Shaping a minibinder against a GAF domain-containing protein

The starting design is a 72-residue minibinder that lays two helices against a mostly helical face of its target, a GAF domain-containing protein from Chitinibacteraceae.

Target sequence: MLSPELPANEIDRIATLQRLQLLDTPPDPVFNELIEYAASALEVPHALISIVDETRQWFKASSLPGMDQTGRDISFCAHAILNPTELMEVEDALLDARFWDNPLVIGEPHIRFYAGAPIVLSNGHAIGTVCVIDTKPHALTEEQAMILRALAQIAAGEIERQYPPEPLAH

Starting binder sequence: KITSRKFIKRLFDYALILMKRDPDNPESTPEPISEIIEAIKVLIKSDDEELNEDLKEEFEELEEKFEELKKQ

A model of the two together, with the target as the first chain:
């Protein structure tokens, strides 16, 4: 398992995330409907909105029962936010040097396929991803990749609308 | 069954917001708006096209507004 690097701008990224006061908020139908549509449109069983915090990934929305967060070290999404302008796709995690022995691959939910589009806020920081997973190898069509990126843009806008950043102390 | 309709409308709203932003804002550039417009095309067709037929007219109006913006 390869632990993810930190983004070059991590201090500012975390400050942005904290100002939203998004973490640990209750479920919201808008985000739950978004991931349900993502899974259907991309023809995969599971979708999530994963927020990459300092030491964890926390799920604002998840179709995986009983899983609210994981450590950041095992997060696929923590790798995806390193390239905020790109969709990250792993067609088969067992064939990827980063993930073949990852706890989410060798244990529940037995990830084989992952695709994640970074959620990039208006200030340019990626706070997480809209992502999809499958227990079978898979590849997105170009159309499906465009849909996933569009849903990440919707998530970014909706996050900023519902969680407008508070001014920083000092 | 969840359809693309509400997400198309959210993309409309986001595109209009970006079109009104300061030209010095990186997100006001045509490329992010272009990507949203292409995503709307894909979403209009992803369900049953008949379900989204009225949104096609609104989308044509959005495309015209974007073309006018590019001339500035």
């Amino acid at each position: 398992m390869l632990s993810p690097e930190l983004p070059a701008n991590e201090i500012d990224r975390i400050a942005t995330l904290q100002r939203l006061q998004l973490l640990d908020t209750p479920p919201d139908p808008v985000f739950n409907e978004l991931i349900e549509y993502a899974a259907s449109a991309l023809e995969v069983p599971h979708a999530l909105i994963s927020i990459v915090d300092e030491t964890r990934q926390w799920f604002k929305a998840s179709s995986l029962p009983g899983m609210d967060q994981t450590g950041r070290d095992i997060s696929f999404c923590a790798h995806a936010i390193l390239n905020p302008t790109e969709l990250m796709e792993v067609e088969d995690a067992l064939l990827d040097a980063r993930f073949w022995d990852n706890p989410l691959v060798i244990g529940e939910p037995h990830i084989r396929f992952y695709a994640g589009a970074p959620i990039v806020l208006s200030n340019g920081h990626a706070i997480g991803t809209v992502c999809v997973i499958d227990t079978k190898p898979h590849a997105l069509t170009e159309e499906q990749a465009m849909i996933l990126r569009a849903l990440a843009q919707i998530a970014a806008g909706e996050i900023e609308r519902q969680y407008p950043p508070e001014p920083l102390a000092h | 069954k969840i359809t693309s309709r509400k997400f198309i409308k959210r993309l409309f709203d986001y595109a209009l917001i970006l079109m009104k932003r300061d030209p010095d804002n990186p997100e006001s550039t045509p490329e992010p708006i272009s990507e949203i417009i292409e995503a709307i095309k894909v979403l209009i067709k992803s369900d049953d096209e008949e379900l989204n037929e009225d949104l096609k007219e609104e989308f044509e109006e959005l495309e015209e507004k974007f073309e006018e913006l590019k001339k500035q």

From the binder's first helix, F7 and L11 rest on a hydrophobic patch that includes target L34, Y37 and I154, while K6 and R10 form salt bridges with target E33 and E158. From the second, A39, V42 and L43 cover target M146, I147 and A150. All structures here are modeled, and every effect on binding is a prediction, not a measurement.

The first variant combines E27K and A39Y, and predicted binding is far weaker. Binder A39 sat against target A150, while loop residue E27 had no lasting contact. The variant has no reliable pose. Tyrosine may be too bulky here, but the charge reversal could also contribute.

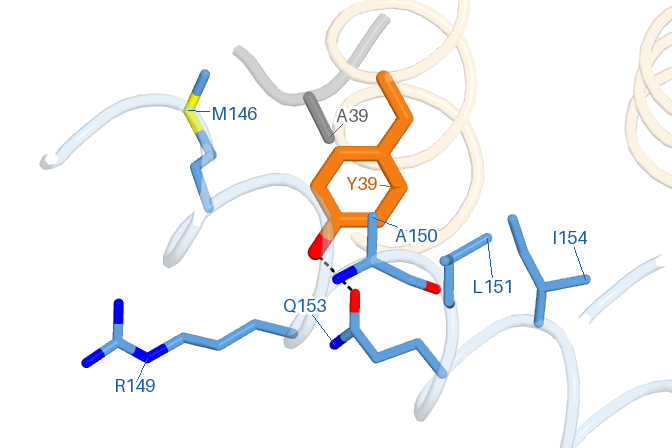
A39Y near target M146, A150 and I154, with the old side chain gray, the new one orange and target residues blue. Here and below, any dashes link polar atoms that lie close in one sampled model; some don't hold up in repeat predictions, and the text doesn't count them.

Y14R, in the first helix, is computed to be favorable. The tyrosine lay against target Q153; the long, flexible arginine hydrogen-bonds to that residue's backbone. Binder E35 and I36 also engage Q153, and E35 pairs with target R149, so the benefit may extend to the second helix. This becomes the running best.

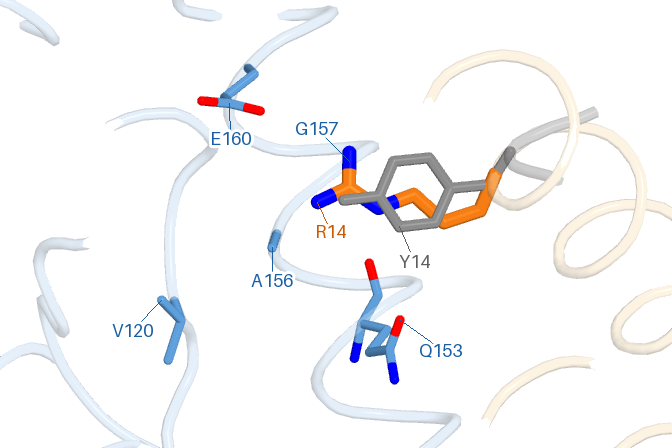
Y14R beside target Q153, A156 and G157.

With E38K and L43Q, the binder is predicted to bind more weakly. Position 38 touches target M146 either way. Binder L43 nestled against target Y37 and I147, whereas glutamine offers only a hydrogen bond to Y37. Losing that hydrophobic cover is a plausible cost, though the mutations are not separated.

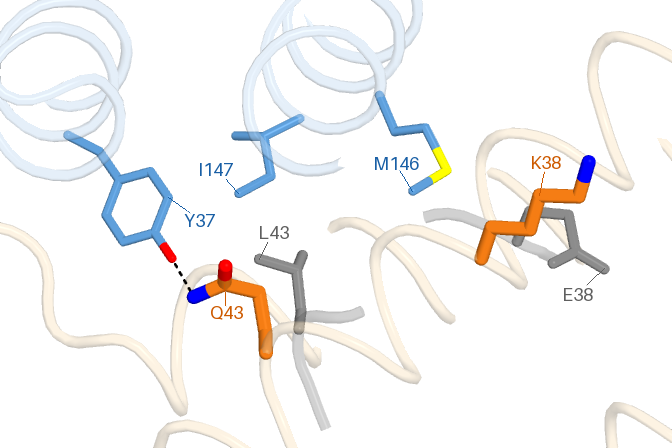
L43Q and E38K with target Y37, M146 and I147.

Pairing R5N with L43A is also predicted to be damaging. Binder position 5 has no stable contact before or after, while the short alanine loses target I147 and only grazes Y37. As in the previous variant, binder F7 shifts from target L34 toward I147 and L151, perhaps compensating for the missing leucine.

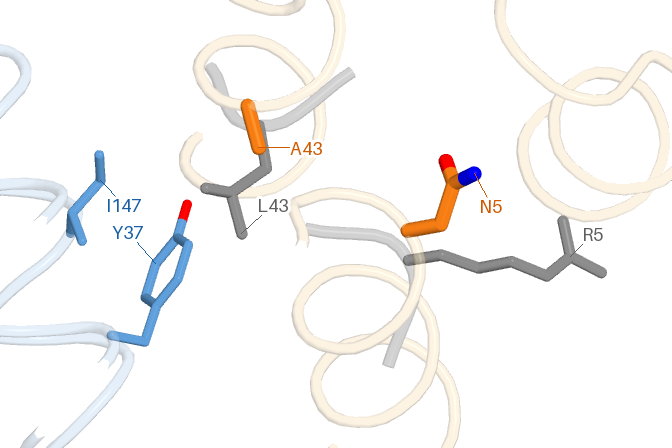
L43A and R5N, with target Y37 and I147.

R10K together with A39I is computed to be unfavorable. The lysine keeps the arginine's contact with target I154 and adds a salt bridge to E158, and the isoleucine presses more fully on target M146 and A150. However, binder V42 and L43 both lose target I147, suggesting that bulk at 39 props the second helix away.

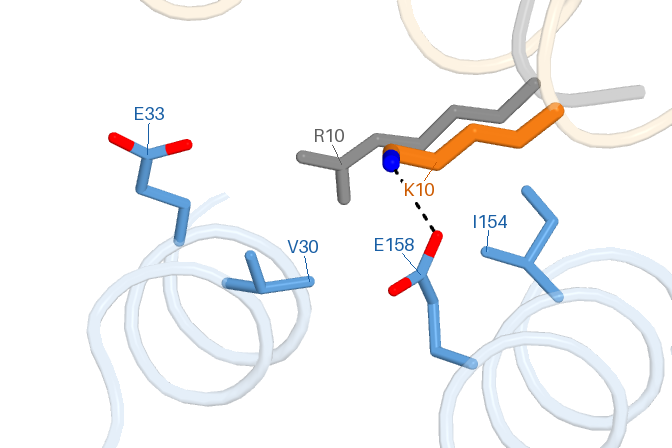
R10K among target E33, I154 and E158.

The variant carrying N25G and V42I is predicted to bind more tightly. Binder N25 only brushed target S122, and glycine makes no lasting contact. At 42, isoleucine keeps the valine's contacts with target E143 and I147 and also reaches M146. The extra carbon may improve the fit, although the loop change could matter too. Both mutations carry forward.

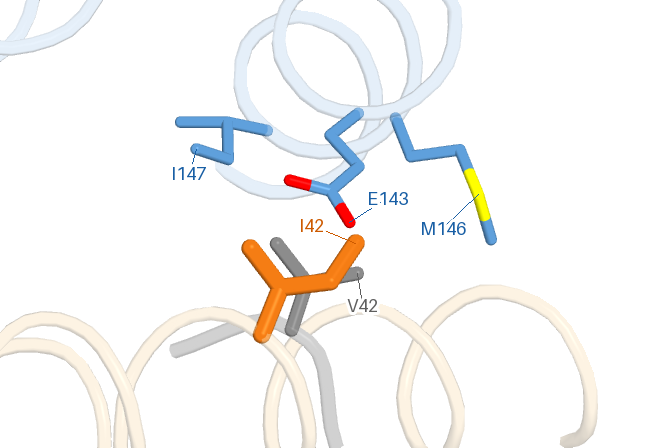
V42I against target E143, M146 and I147.

I36L, in the second helix, is predicted to be advantageous and joins the running best. Isoleucine touched target Q153; leucine, branching farther from the backbone, also reaches A150. Elsewhere, binder S4 hydrogen-bonds to target Y37, R10 pairs with target E158, and E27 bonds to the backbone of target S122, although binder L43 slips off Y37. The new shape seems to settle the wider interface.

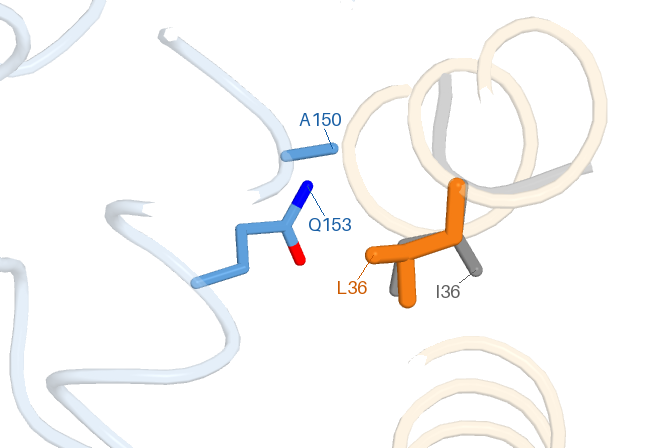
I36L beside target A150 and Q153.

S4L is predicted to bind much worse. The serine, at the start of the first helix, lay against target Y37 and hydrogen-bonded to it. Leucine cannot make that bond and scarcely meets the ring, and binder R10 switches from target E158 to E33. A small polar side chain apparently suits this spot.

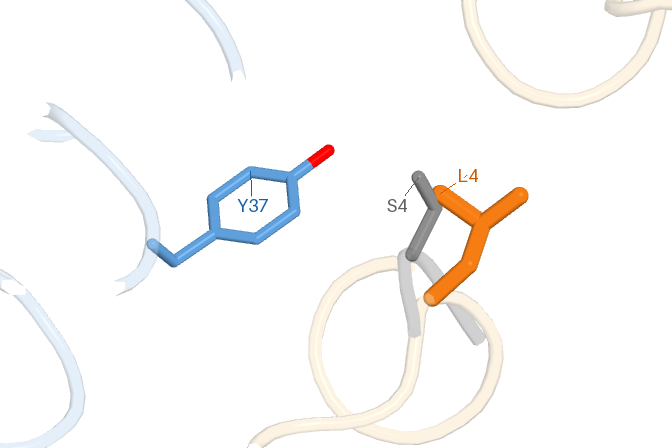
S4L next to target Y37.

For F7H with L43Y, predicted binding is again far weaker. Binder F7 covered target L34 and Y37, and binder L43 met target I147. No dependable pose emerges after the changes. A more polar ring at 7 and a larger one at 43 could each disturb this hydrophobic patch.

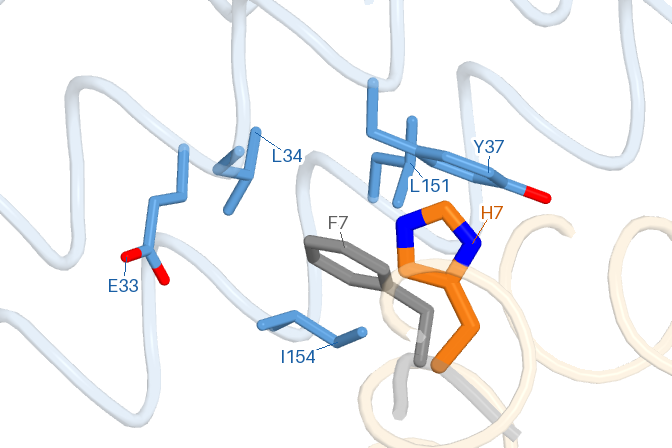
F7H laid onto the earlier design's pose, near target L34, Y37 and I154.

E35P is computed to be strongly unfavorable. The glutamate made a salt bridge with target R149 and a hydrogen bond to Q153, while proline makes only glancing contact with target M146 and Q153. Proline also lacks the backbone hydrogen that helices use for bonding, so it may distort the second helix.

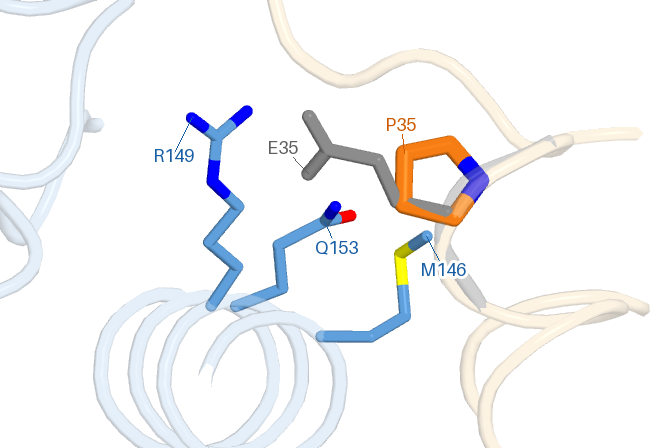
E35P with target M146, R149 and Q153.

The combination of R14K and P32Y is predicted to be very damaging. Binder R14 bonded to the backbone of target Q153, and the backbone of binder P32 bonded to the same residue. Neither replacement keeps a steady contact. Even with the positive charge preserved at 14, the hold around Q153 loosens, which may explain the loss.

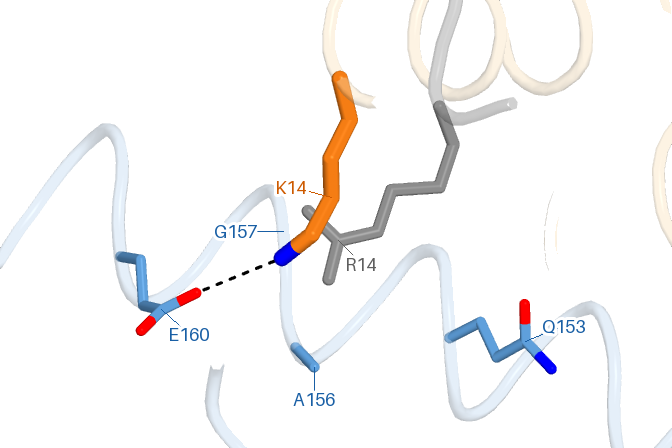
R14K near target Q153, G157 and E160.

I42S is predicted to bind more weakly. Serine gains a hydrogen bond to target E143 but gives up the isoleucine's contacts with M146 and I147. Because this mutation stands alone, it is good evidence that hydrophobic bulk is worth more here than that polar bond.

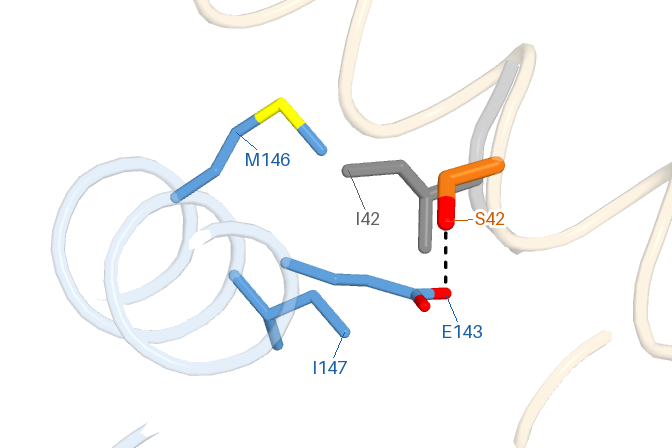
I42S facing target E143, M146 and I147.

K1S with R14Y is predicted to bind far worse. Binder K1 had no persistent contact, and R14 supplied the bond to the backbone of target Q153. The variant yields no trustworthy pose. Losing arginine is the likelier cause, but the starting design docked with tyrosine here, so the contacts do not explain the size of the drop.

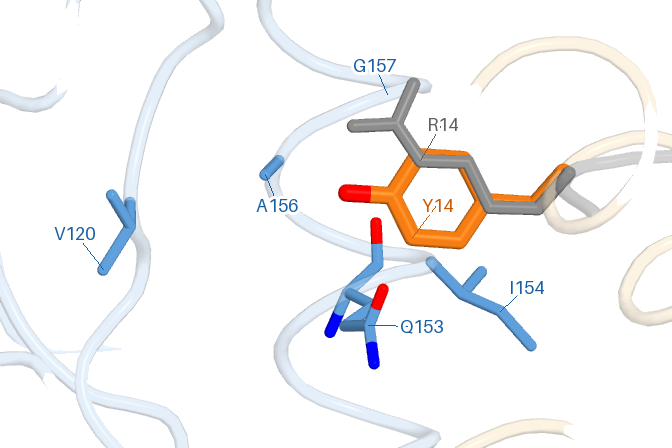
R14Y laid onto the earlier design's pose, near target Q153, I154 and G157.

With P32N and E35I, predicted binding is stronger. Asparagine keeps the proline's backbone bond to target Q153 and also lies against that residue. Isoleucine gives up the glutamate's salt bridge and hydrogen bond but sits against target M146, R149 and A150. Nonpolar contact may outweigh the lost bonds, though the credit cannot be divided. Both enter the running best.

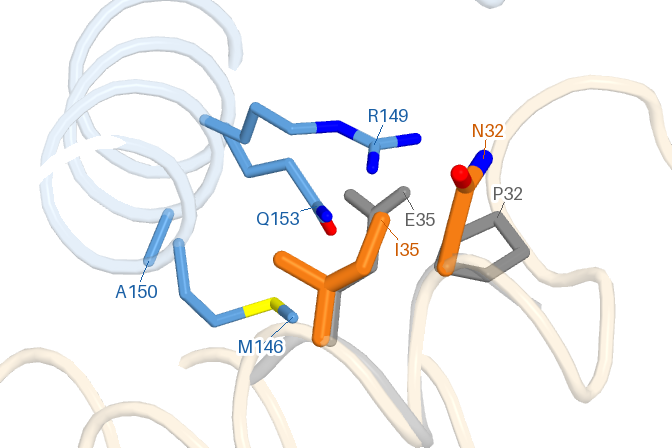
E35I and P32N with target M146, R149, A150 and Q153.

T3L with I35E is computed to be unfavorable. Binder T3 skimmed target Y37, and leucine now contacts both Y37 and L151. Glutamate at 35 restores the salt bridge to target R149 but loses A150. The binder also shifts: its S4 loses the hydrogen bond to target Y37, its F7 leaves that ring, and its K6 parts from target E33. Either mutation could be responsible.

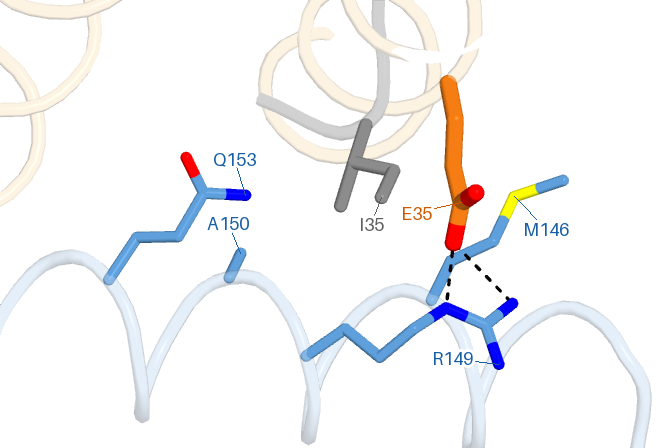
I35E with target M146, R149 and A150.

R5N with K6N is predicted to bind worse. Binder position 5 again makes no regular contact, but the short, neutral asparagine at 6 loses the lysine's salt bridge to target E33. That lost charge pair is the likelier cause, and the running best stands.

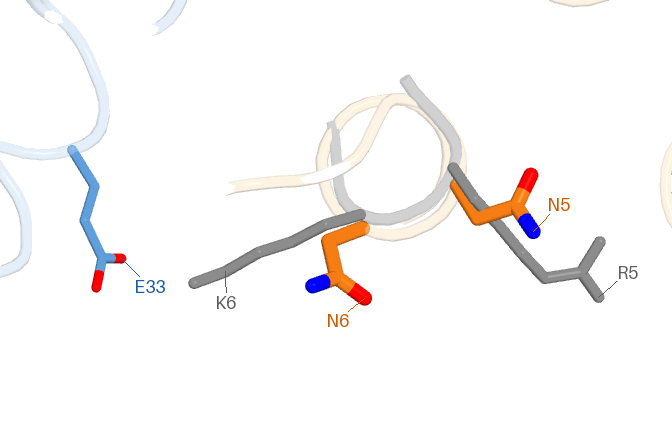
K6N and R5N, with target E33.

The best design overall carries Y14R, N25G, P32N, E35I, I36L and V42I. It is predicted to bind far better than the start, and its interface is modeled with confidence.

Final binder sequence: KITSRKFIKRLFDRALILMKRDPDGPESTPENISILIEAIKILIKSDDEELNEDLKEEFEELEEKFEELKKQ

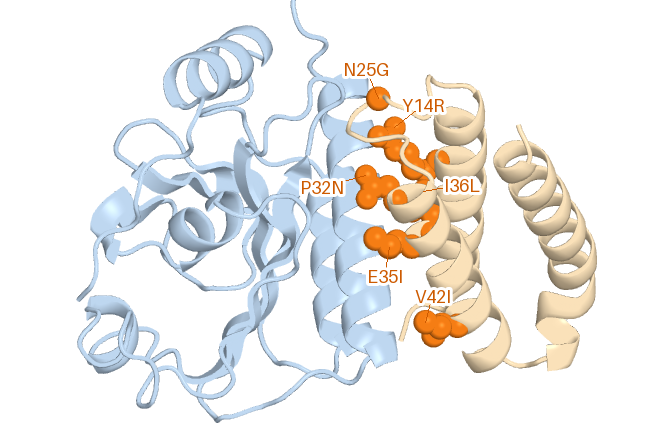
The final complex, with the target pale blue, the binder pale orange and side chains that differ from the start as orange spheres.

For this target, the predictions favor a hydrophobic center with well-placed polar contacts around it. In the binder, F7 and L11 cover target L34, Y37, A150 and I154, while the aliphatic I35, L36, I42 and L43 cover the stretch from target M146 to A150. Around them, the predictions favor a small hydrogen-bonding residue at binder position 4 for target Y37, positive charges at 6 and 10 for target E33 and E158, and arginine at 14 and asparagine at 32 around target Q153.

They argue against leucine at binder position 4, proline at 35 and serine at 42. More tentatively, since these mutations came in pairs, they discourage enlarging A39 or replacing F7, R14 or L43.